# Recognizing the copper chaperone PCu(A)C with a nanobody

A protein surface built from very different side chains asks several things of a partner at once. On the copper chaperone PCu(A)C from Vitreoscilla, the site considered here combines methionines, histidines and arginines on strands with loops rich in alanine and threonine. A binder must cover nonpolar surface without stranding polar groups. Every complex described here is a model, and every binding outcome is a prediction drawn from such models.

Target sequence: MLKKWMAAAVLVAISASAQAQVVADAAWSRMTAATAPTGVVFMQLHNTGKEADALVSATTPVAKKVELHNHIHDNGVMRMRQVAQIEVAAEGHVTLQPGGLHVMLMGLKQPLKLQQTFPLVLKYASGRSQTVTVTVNNGEGMVSTHQKNGAHSQNEHHNHH

Starting nanobody: QVKLQESGGGLVQPGGSLRLSCASSVPLYSPYVMGWYRQAPGKQRELVAGIDFSGSSKYADSVKGRFTISRDDAKNTVFLQMNSLTTEDTAVYYCNADDIFSIKILIYWGQGTQVTVSS

Residues are numbered sequentially along each chain, without an antibody numbering scheme. Each variant is built on the best design so far, called the baseline, and compared with it. The starting nanobody has no reliably modeled binding position.

## The binder's CDR2 and CDR3

The first variant combines S57T, K58R and I105L, and the predicted result is a gain in binding. A defined complex emerges. In CDR2, Arg58 lies against target Thr35, Gln110 and Pro111 and hydrogen-bonds to the backbone of Ala36 and Leu108, while Thr57 grazes target Pro37. In CDR3, Leu105 rests on target Ala33. Arginine's broad guanidinium group may bridge two loops better than lysine's amine, although no mutation is isolated. All three enter the baseline.

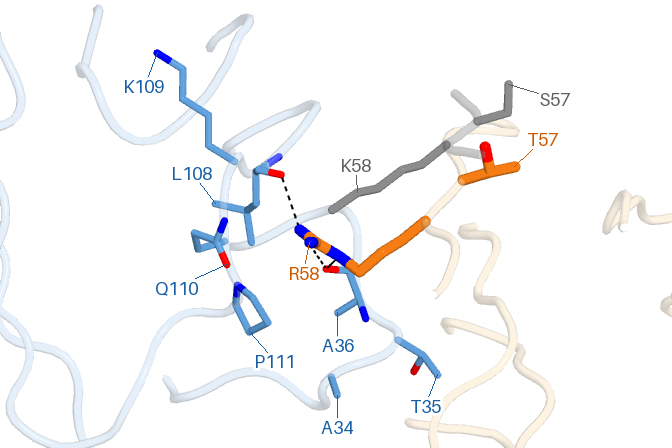
K58R and S57T near target Thr35, Ala36 and Leu108, with old side chains gray, new ones orange and target residues blue. In every panel, a dashed line is a polar contact in that particular model; the text follows the consensus of the predictions, so the two can differ.

The S56T, R58G and S102D variant is predicted to be strongly affinity-reducing. No dependable complex remains. In the baseline, Ser56 packs on target Pro37 and Ser102 hydrogen-bonds to target Arg30. Glycine cannot reproduce Arg58's side-chain bonds, a plausible cause, though the other mutations may contribute.

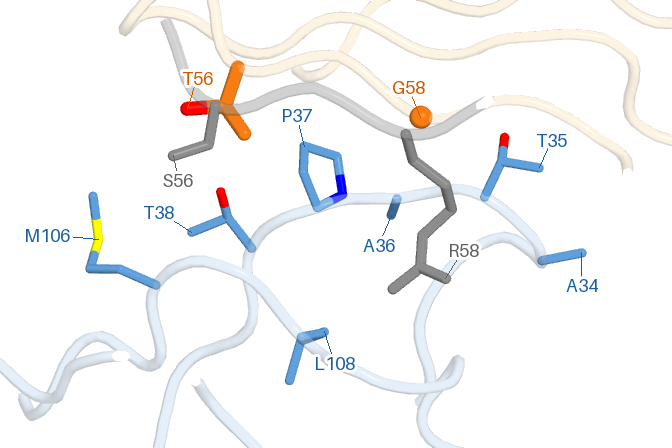
R58G and S56T near target Ala36, Pro37 and Leu108.

With I103P, binding is probably tighter than the baseline's. Like isoleucine, the proline only brushes target Arg30, Asn138 and Gly139, but its CDR3 neighbors adjust. Lys104 now packs on target Asn138 and Leu105 forms a backbone hydrogen bond with it, while Ser102 loses a hydrogen bond to Arg30. Proline restricts backbone rotation and may favor a loop shape that fits here. It is carried forward.

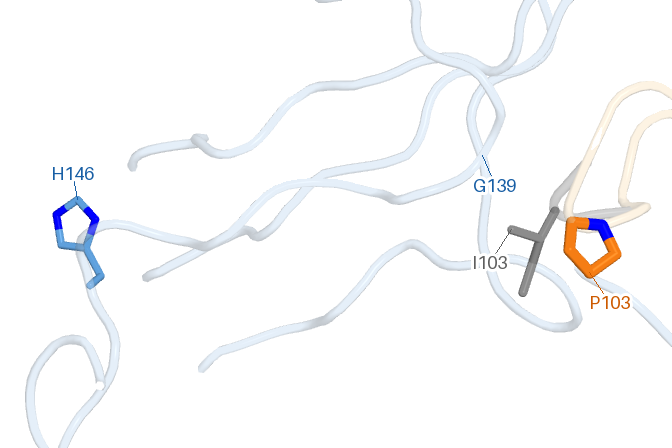
I103P with target Gly139 and His146.

## Around the target's methionines

Per the model, D52G with F53V probably impairs recognition. Binder Asp52 packs on target Pro37 and hydrogen-bonds to Thr38, whereas glycine scarcely reaches either. Binder Phe53 covers target Met80 and Met104, but valine reaches only Met80. Binder Ser56 gains a hydrogen bond to the backbone of target Gly107, apparently too little compensation. Binder Leu47 also leaves target Ala34, and CDR3's new contacts with Asn138 disappear.

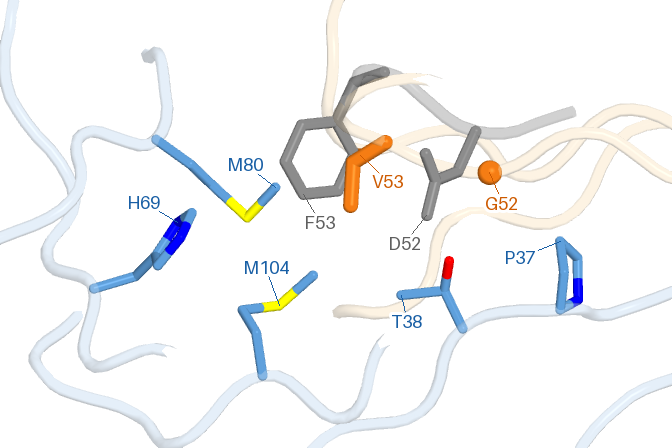
F53V and D52G with target Pro37, Thr38, Met80 and Met104.

P31G in CDR1 is expected to leave affinity about unchanged. Proline lightly touches target Met78 and Met80, and glycine only Met80. The binder shifts, and Lys104 and Leu105 lose their Asn138 contacts, which suggests that these are not indispensable. The baseline keeps Pro31.

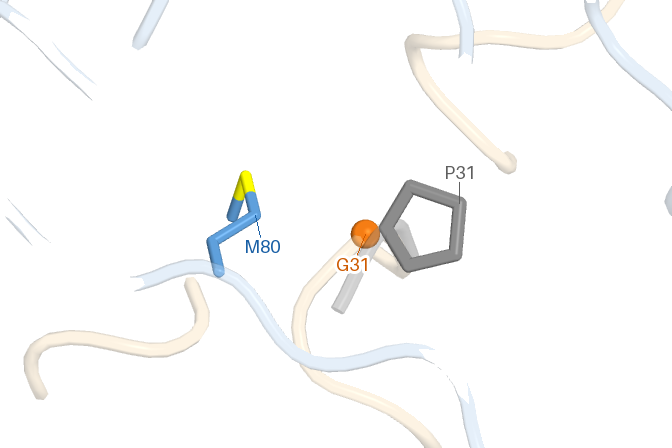
P31G beside target Met80, with the old binder laid onto the new pose.

For F53V with N96D, the prediction is a loss relative to the baseline. Binder residue 96 skims target Thr35 in either form. Valine again keeps Met80 and gives up Met104, and the same Asn138 contacts lapse. An aromatic face suits flexible, polarizable methionines, so the smaller side chain is the likely common weakness, though F53V is never tested alone.

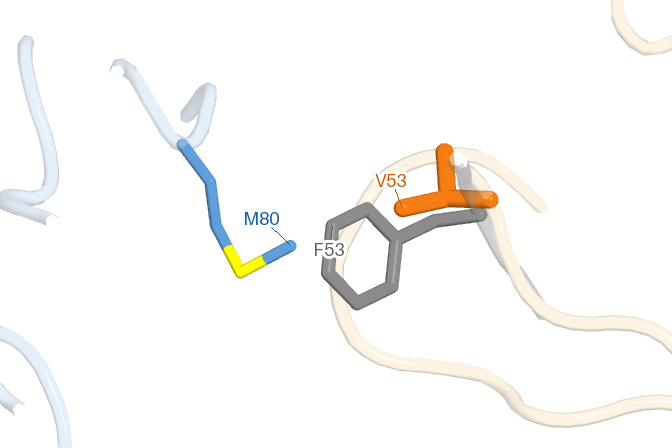
F53V beside target Met80, with the old binder laid onto the new pose.

## The target's Thr35 loop and flanking arginines

The G35P variant is classed by prediction as strongly affinity-reducing. Binder Gly35, at the end of CDR1, only just meets target Thr35, yet with proline no credible complex forms. Proline adds bulk and removes a backbone hydrogen-bond donor, so it may crowd the target or distort the nanobody's own strand.

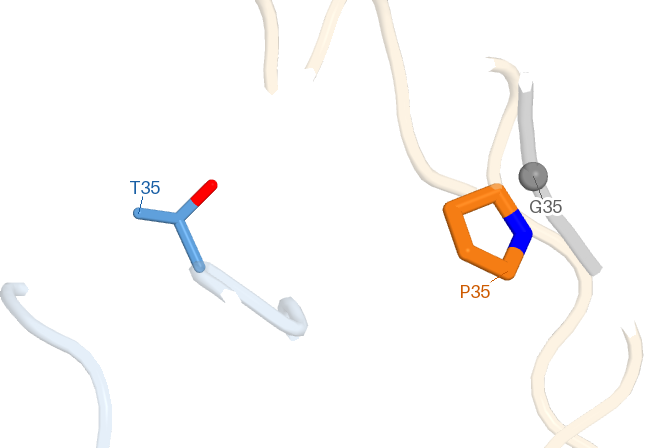
G35P next to target Thr35.

Combining Y29D, P31G and P103L gives binding that is probably indistinguishable from the baseline's. In CDR1, Tyr29 packs on target Val77 and Arg79, while Asp29 instead forms a salt bridge with Arg79. Gly31 again retains only a slight touch on Met80. Leu103 makes a backbone-to-backbone hydrogen bond with target Gly139, and binder Ser102 and Lys104 gain hydrogen bonds to Arg30, but the Asn138 contacts go. Gains and losses may cancel, and the baseline stands.

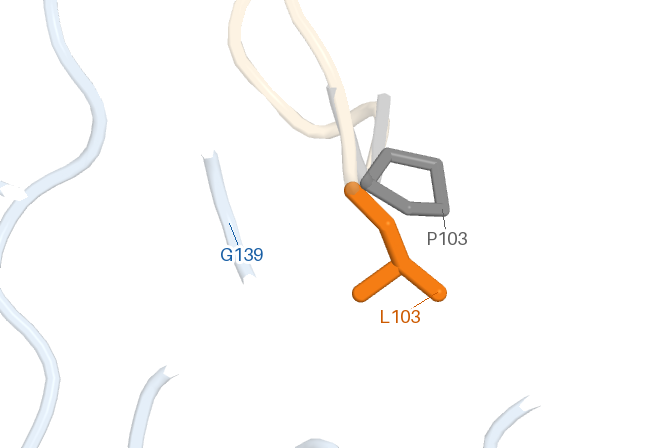
P103L beside target Gly139, with the old binder laid onto the new pose.

In the model, Y29D with S102A probably enhances recognition. Asp29 again trades packing for the Arg79 salt bridge, this time with no loss at Asn138. Ala102 preserves serine's backbone hydrogen bond to target Arg30, which needs no hydroxyl. Charge pairing is a reasonable explanation, but Y29D also occurs in the preceding neutral variant, so context or Ala102 may matter. Both mutations join the baseline.

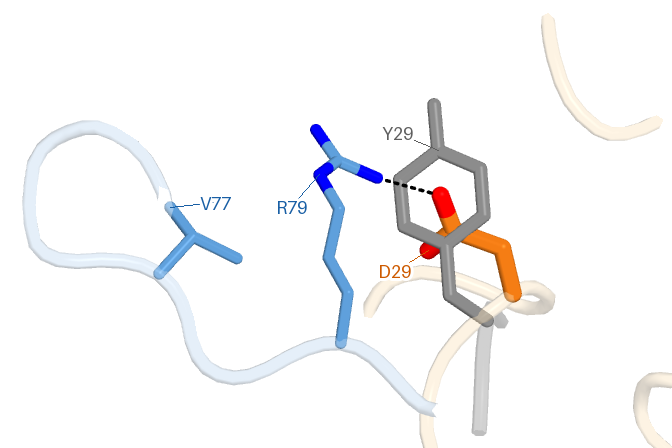
Y29D with target Val77 and Arg79.

V33Q with R58F is expected to lower affinity sharply. The model finds no convincing placement. Binder Val33 normally fits against target Thr35, Ala36 and Pro37, a patch that may suit a longer, polar glutamine poorly. Phenylalanine offers bulk at position 58 but cannot donate arginine's hydrogen bonds to Ala36 and Leu108.

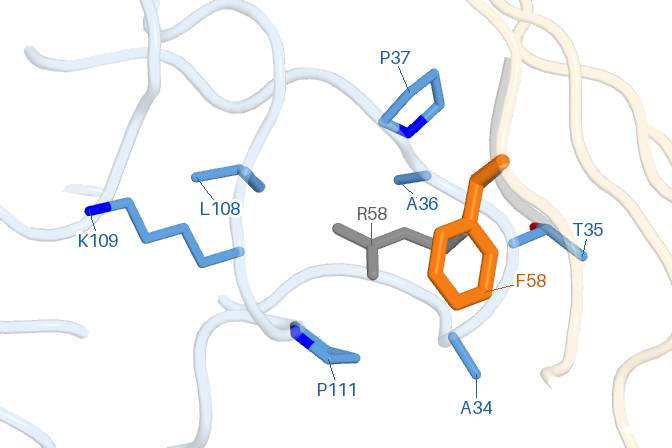
R58F near target Thr35, Ala36 and Leu108, with the variant laid onto the earlier design's pose.

For G50S with L105A, the computed result is a large loss of binding. Here too, no position is reliable. Binder Gly50 sits just at target Thr35, perhaps leaving little room for a side chain. Leu105 by now spans target Arg30, Met31, Thr32 and Ala33, a stretch too long for alanine to cover. Either mutation could be responsible.

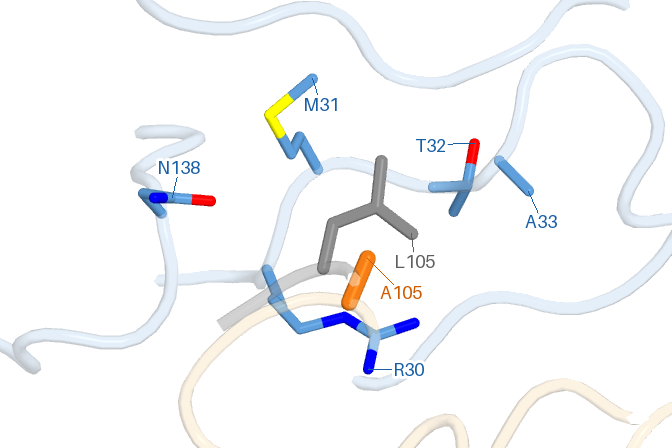
L105A with target Arg30 through Ala33 and Asn138.

## CDR2 and its neighbors against the target's loops

The S56R and D99N variant is predicted to be affinity-enhancing. Binder Ser56 packs only on target Pro37, whereas Arg56 also reaches Met106. Asn99 keeps aspartate's backbone hydrogen bond to target Arg30. The added packing from arginine's long chain may explain the gain, though removing the charge at 99 could also help. Both are adopted.

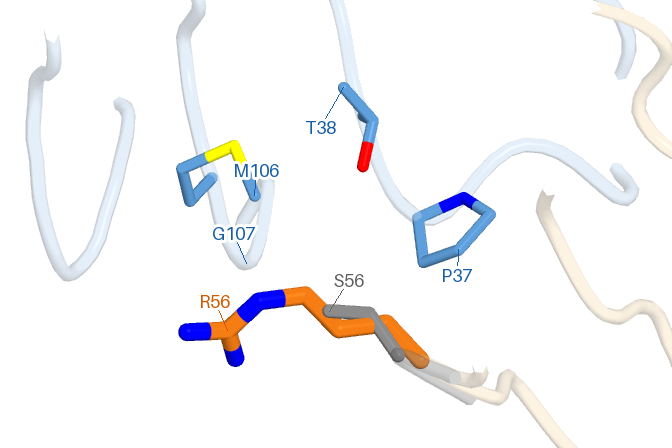
S56R with target Pro37 and Met106.

With I51T, D52F and S54A, binding is probably looser than the baseline's. Binder residues 51 and 54 lose faint contacts with target Thr35 and Met106, respectively. Phe52 packs on target Pro37, Thr38, Met80 and Met104 but cannot make aspartate's hydrogen bond to Thr38. Broader packing evidently does not guarantee a gain, and that polar bond may be worth more.

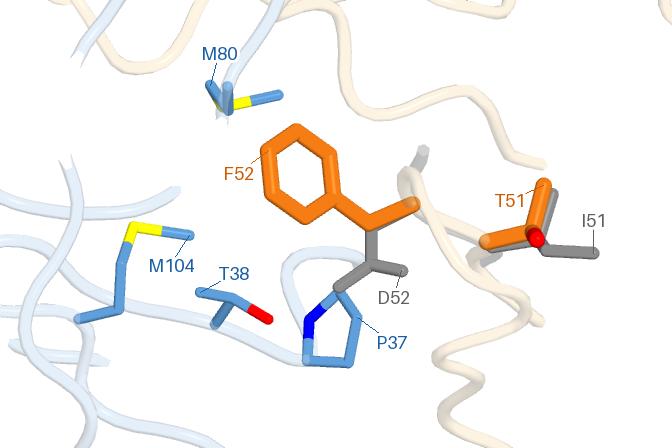
D52F and I51T with target Pro37, Thr38, Met80 and Met104.

Per the model, I51L with K104N probably weakens recognition. Leu51 grazes target Thr35 just as isoleucine does. Asn104 exchanges lysine's packing on target Asn138 for a backbone hydrogen bond to Arg30, and binder Leu105 loses its Arg30 packing and Asn138 bond. Elsewhere, binder Pro27 gains target Val77 and Phe53 gains His69. Since neutral variants also lose the Asn138 contacts, these exchanges do not clearly explain the decline.

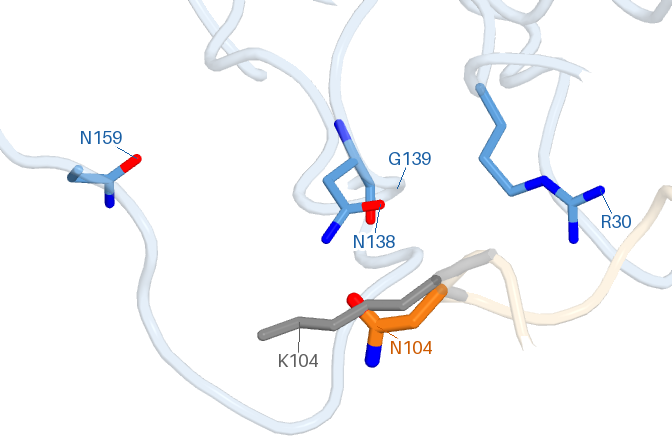
K104N with target Arg30, Asn138 and Gly139.

G50E with R58L is expected to reduce affinity greatly. The complex again becomes undefined. Glutamate places bulk and charge where glycine adjoins target Thr35, and leucine cannot supply Arg58's hydrogen bonds to the target backbone. Both changes are plausible liabilities.

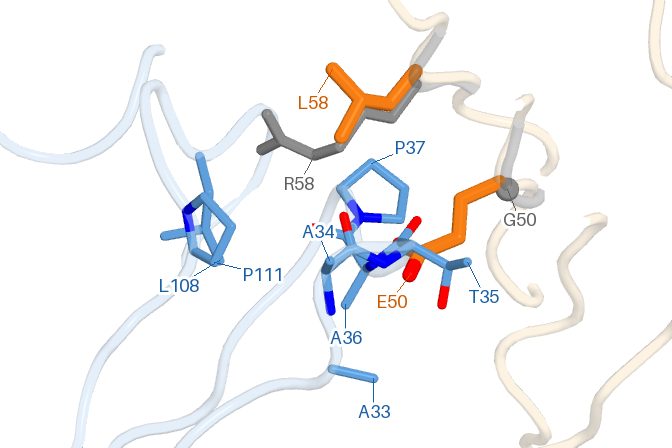
R58L and G50E near target Thr35, Ala36 and Leu108, with the variant laid onto the earlier design's pose.

For V33T with R58A, the prediction is a large loss relative to the baseline. A complex persists, but Thr33 merely brushes target Pro37 where valine packs on Thr35 and Ala36. Ala58 hardly reaches Thr35 and lacks both of arginine's hydrogen bonds. Binder Phe101 gains target Met104, yet CDR3 loses contacts with Arg30, Thr32 and Asn138. Loosening the hold on one target loop may unsettle the wider interface.

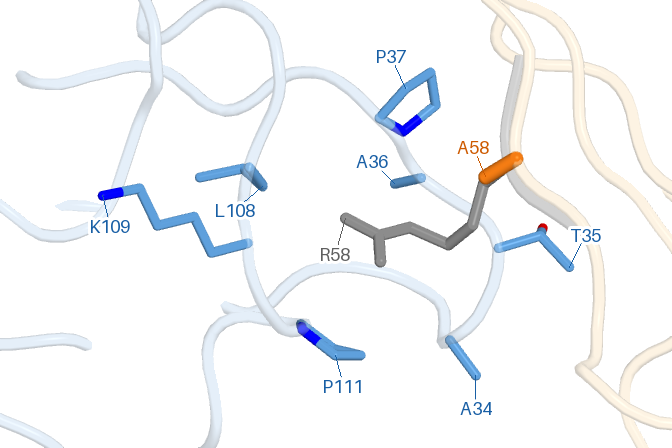
R58A with target Thr35, Ala36 and Leu108.

## The assembled interface

The best design carries Y29D, S56R, S57T, K58R, D99N, S102A, I103P and I105L. It is predicted to bind far better than the starting nanobody, with moderate confidence in the modeled interface.

Final sequence: QVKLQESGGGLVQPGGSLRLSCASSVPLDSPYVMGWYRQAPGKQRELVAGIDFSGRTRYADSVKGRFTISRDDAKNTVFLQMNSLTTEDTAVYYCNADNIFAPKLLIYWGQGTQVTVSS

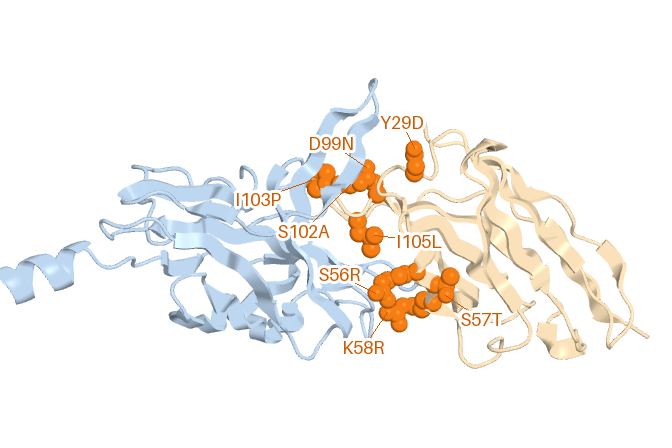
The final complex, with the target pale blue, the binder pale orange and side chains that differ from the start as orange spheres.

The predictions favor a close fit around target Ala33 to Pro37. Binder Val33, Tyr37, Leu47, Leu105 and Ile107 provide packing there, and glycines at 35 and 50 seem to leave room. Arginine is preferred at 58, where it bonds to the backbone of target Ala36 and Leu108. Every variant replacing it fares far worse, although each carries another mutation too.

Over the target's methionines, the models favor an aromatic side chain at binder position 53 and a long one at 56, with Asp52 hydrogen-bonding to target Thr38 nearby. Binder Phe101, never varied, covers target Val40, Phe42, His71, Met80 and His102. Acidic side chains at 29 and 98 pair with target Arg79 and Arg30, respectively. CDR3, with proline at 103, adds backbone hydrogen bonds to target Arg30, Asn138 and Gly139.

The clearest single change to avoid is proline at binder position 35. With less certainty, because the mutations come in groups, the predictions also disfavor side chains at 50, polar residues at 33, smaller residues at 53 and 105, and sacrificing the hydrogen bonds made by Asp52 and Arg58.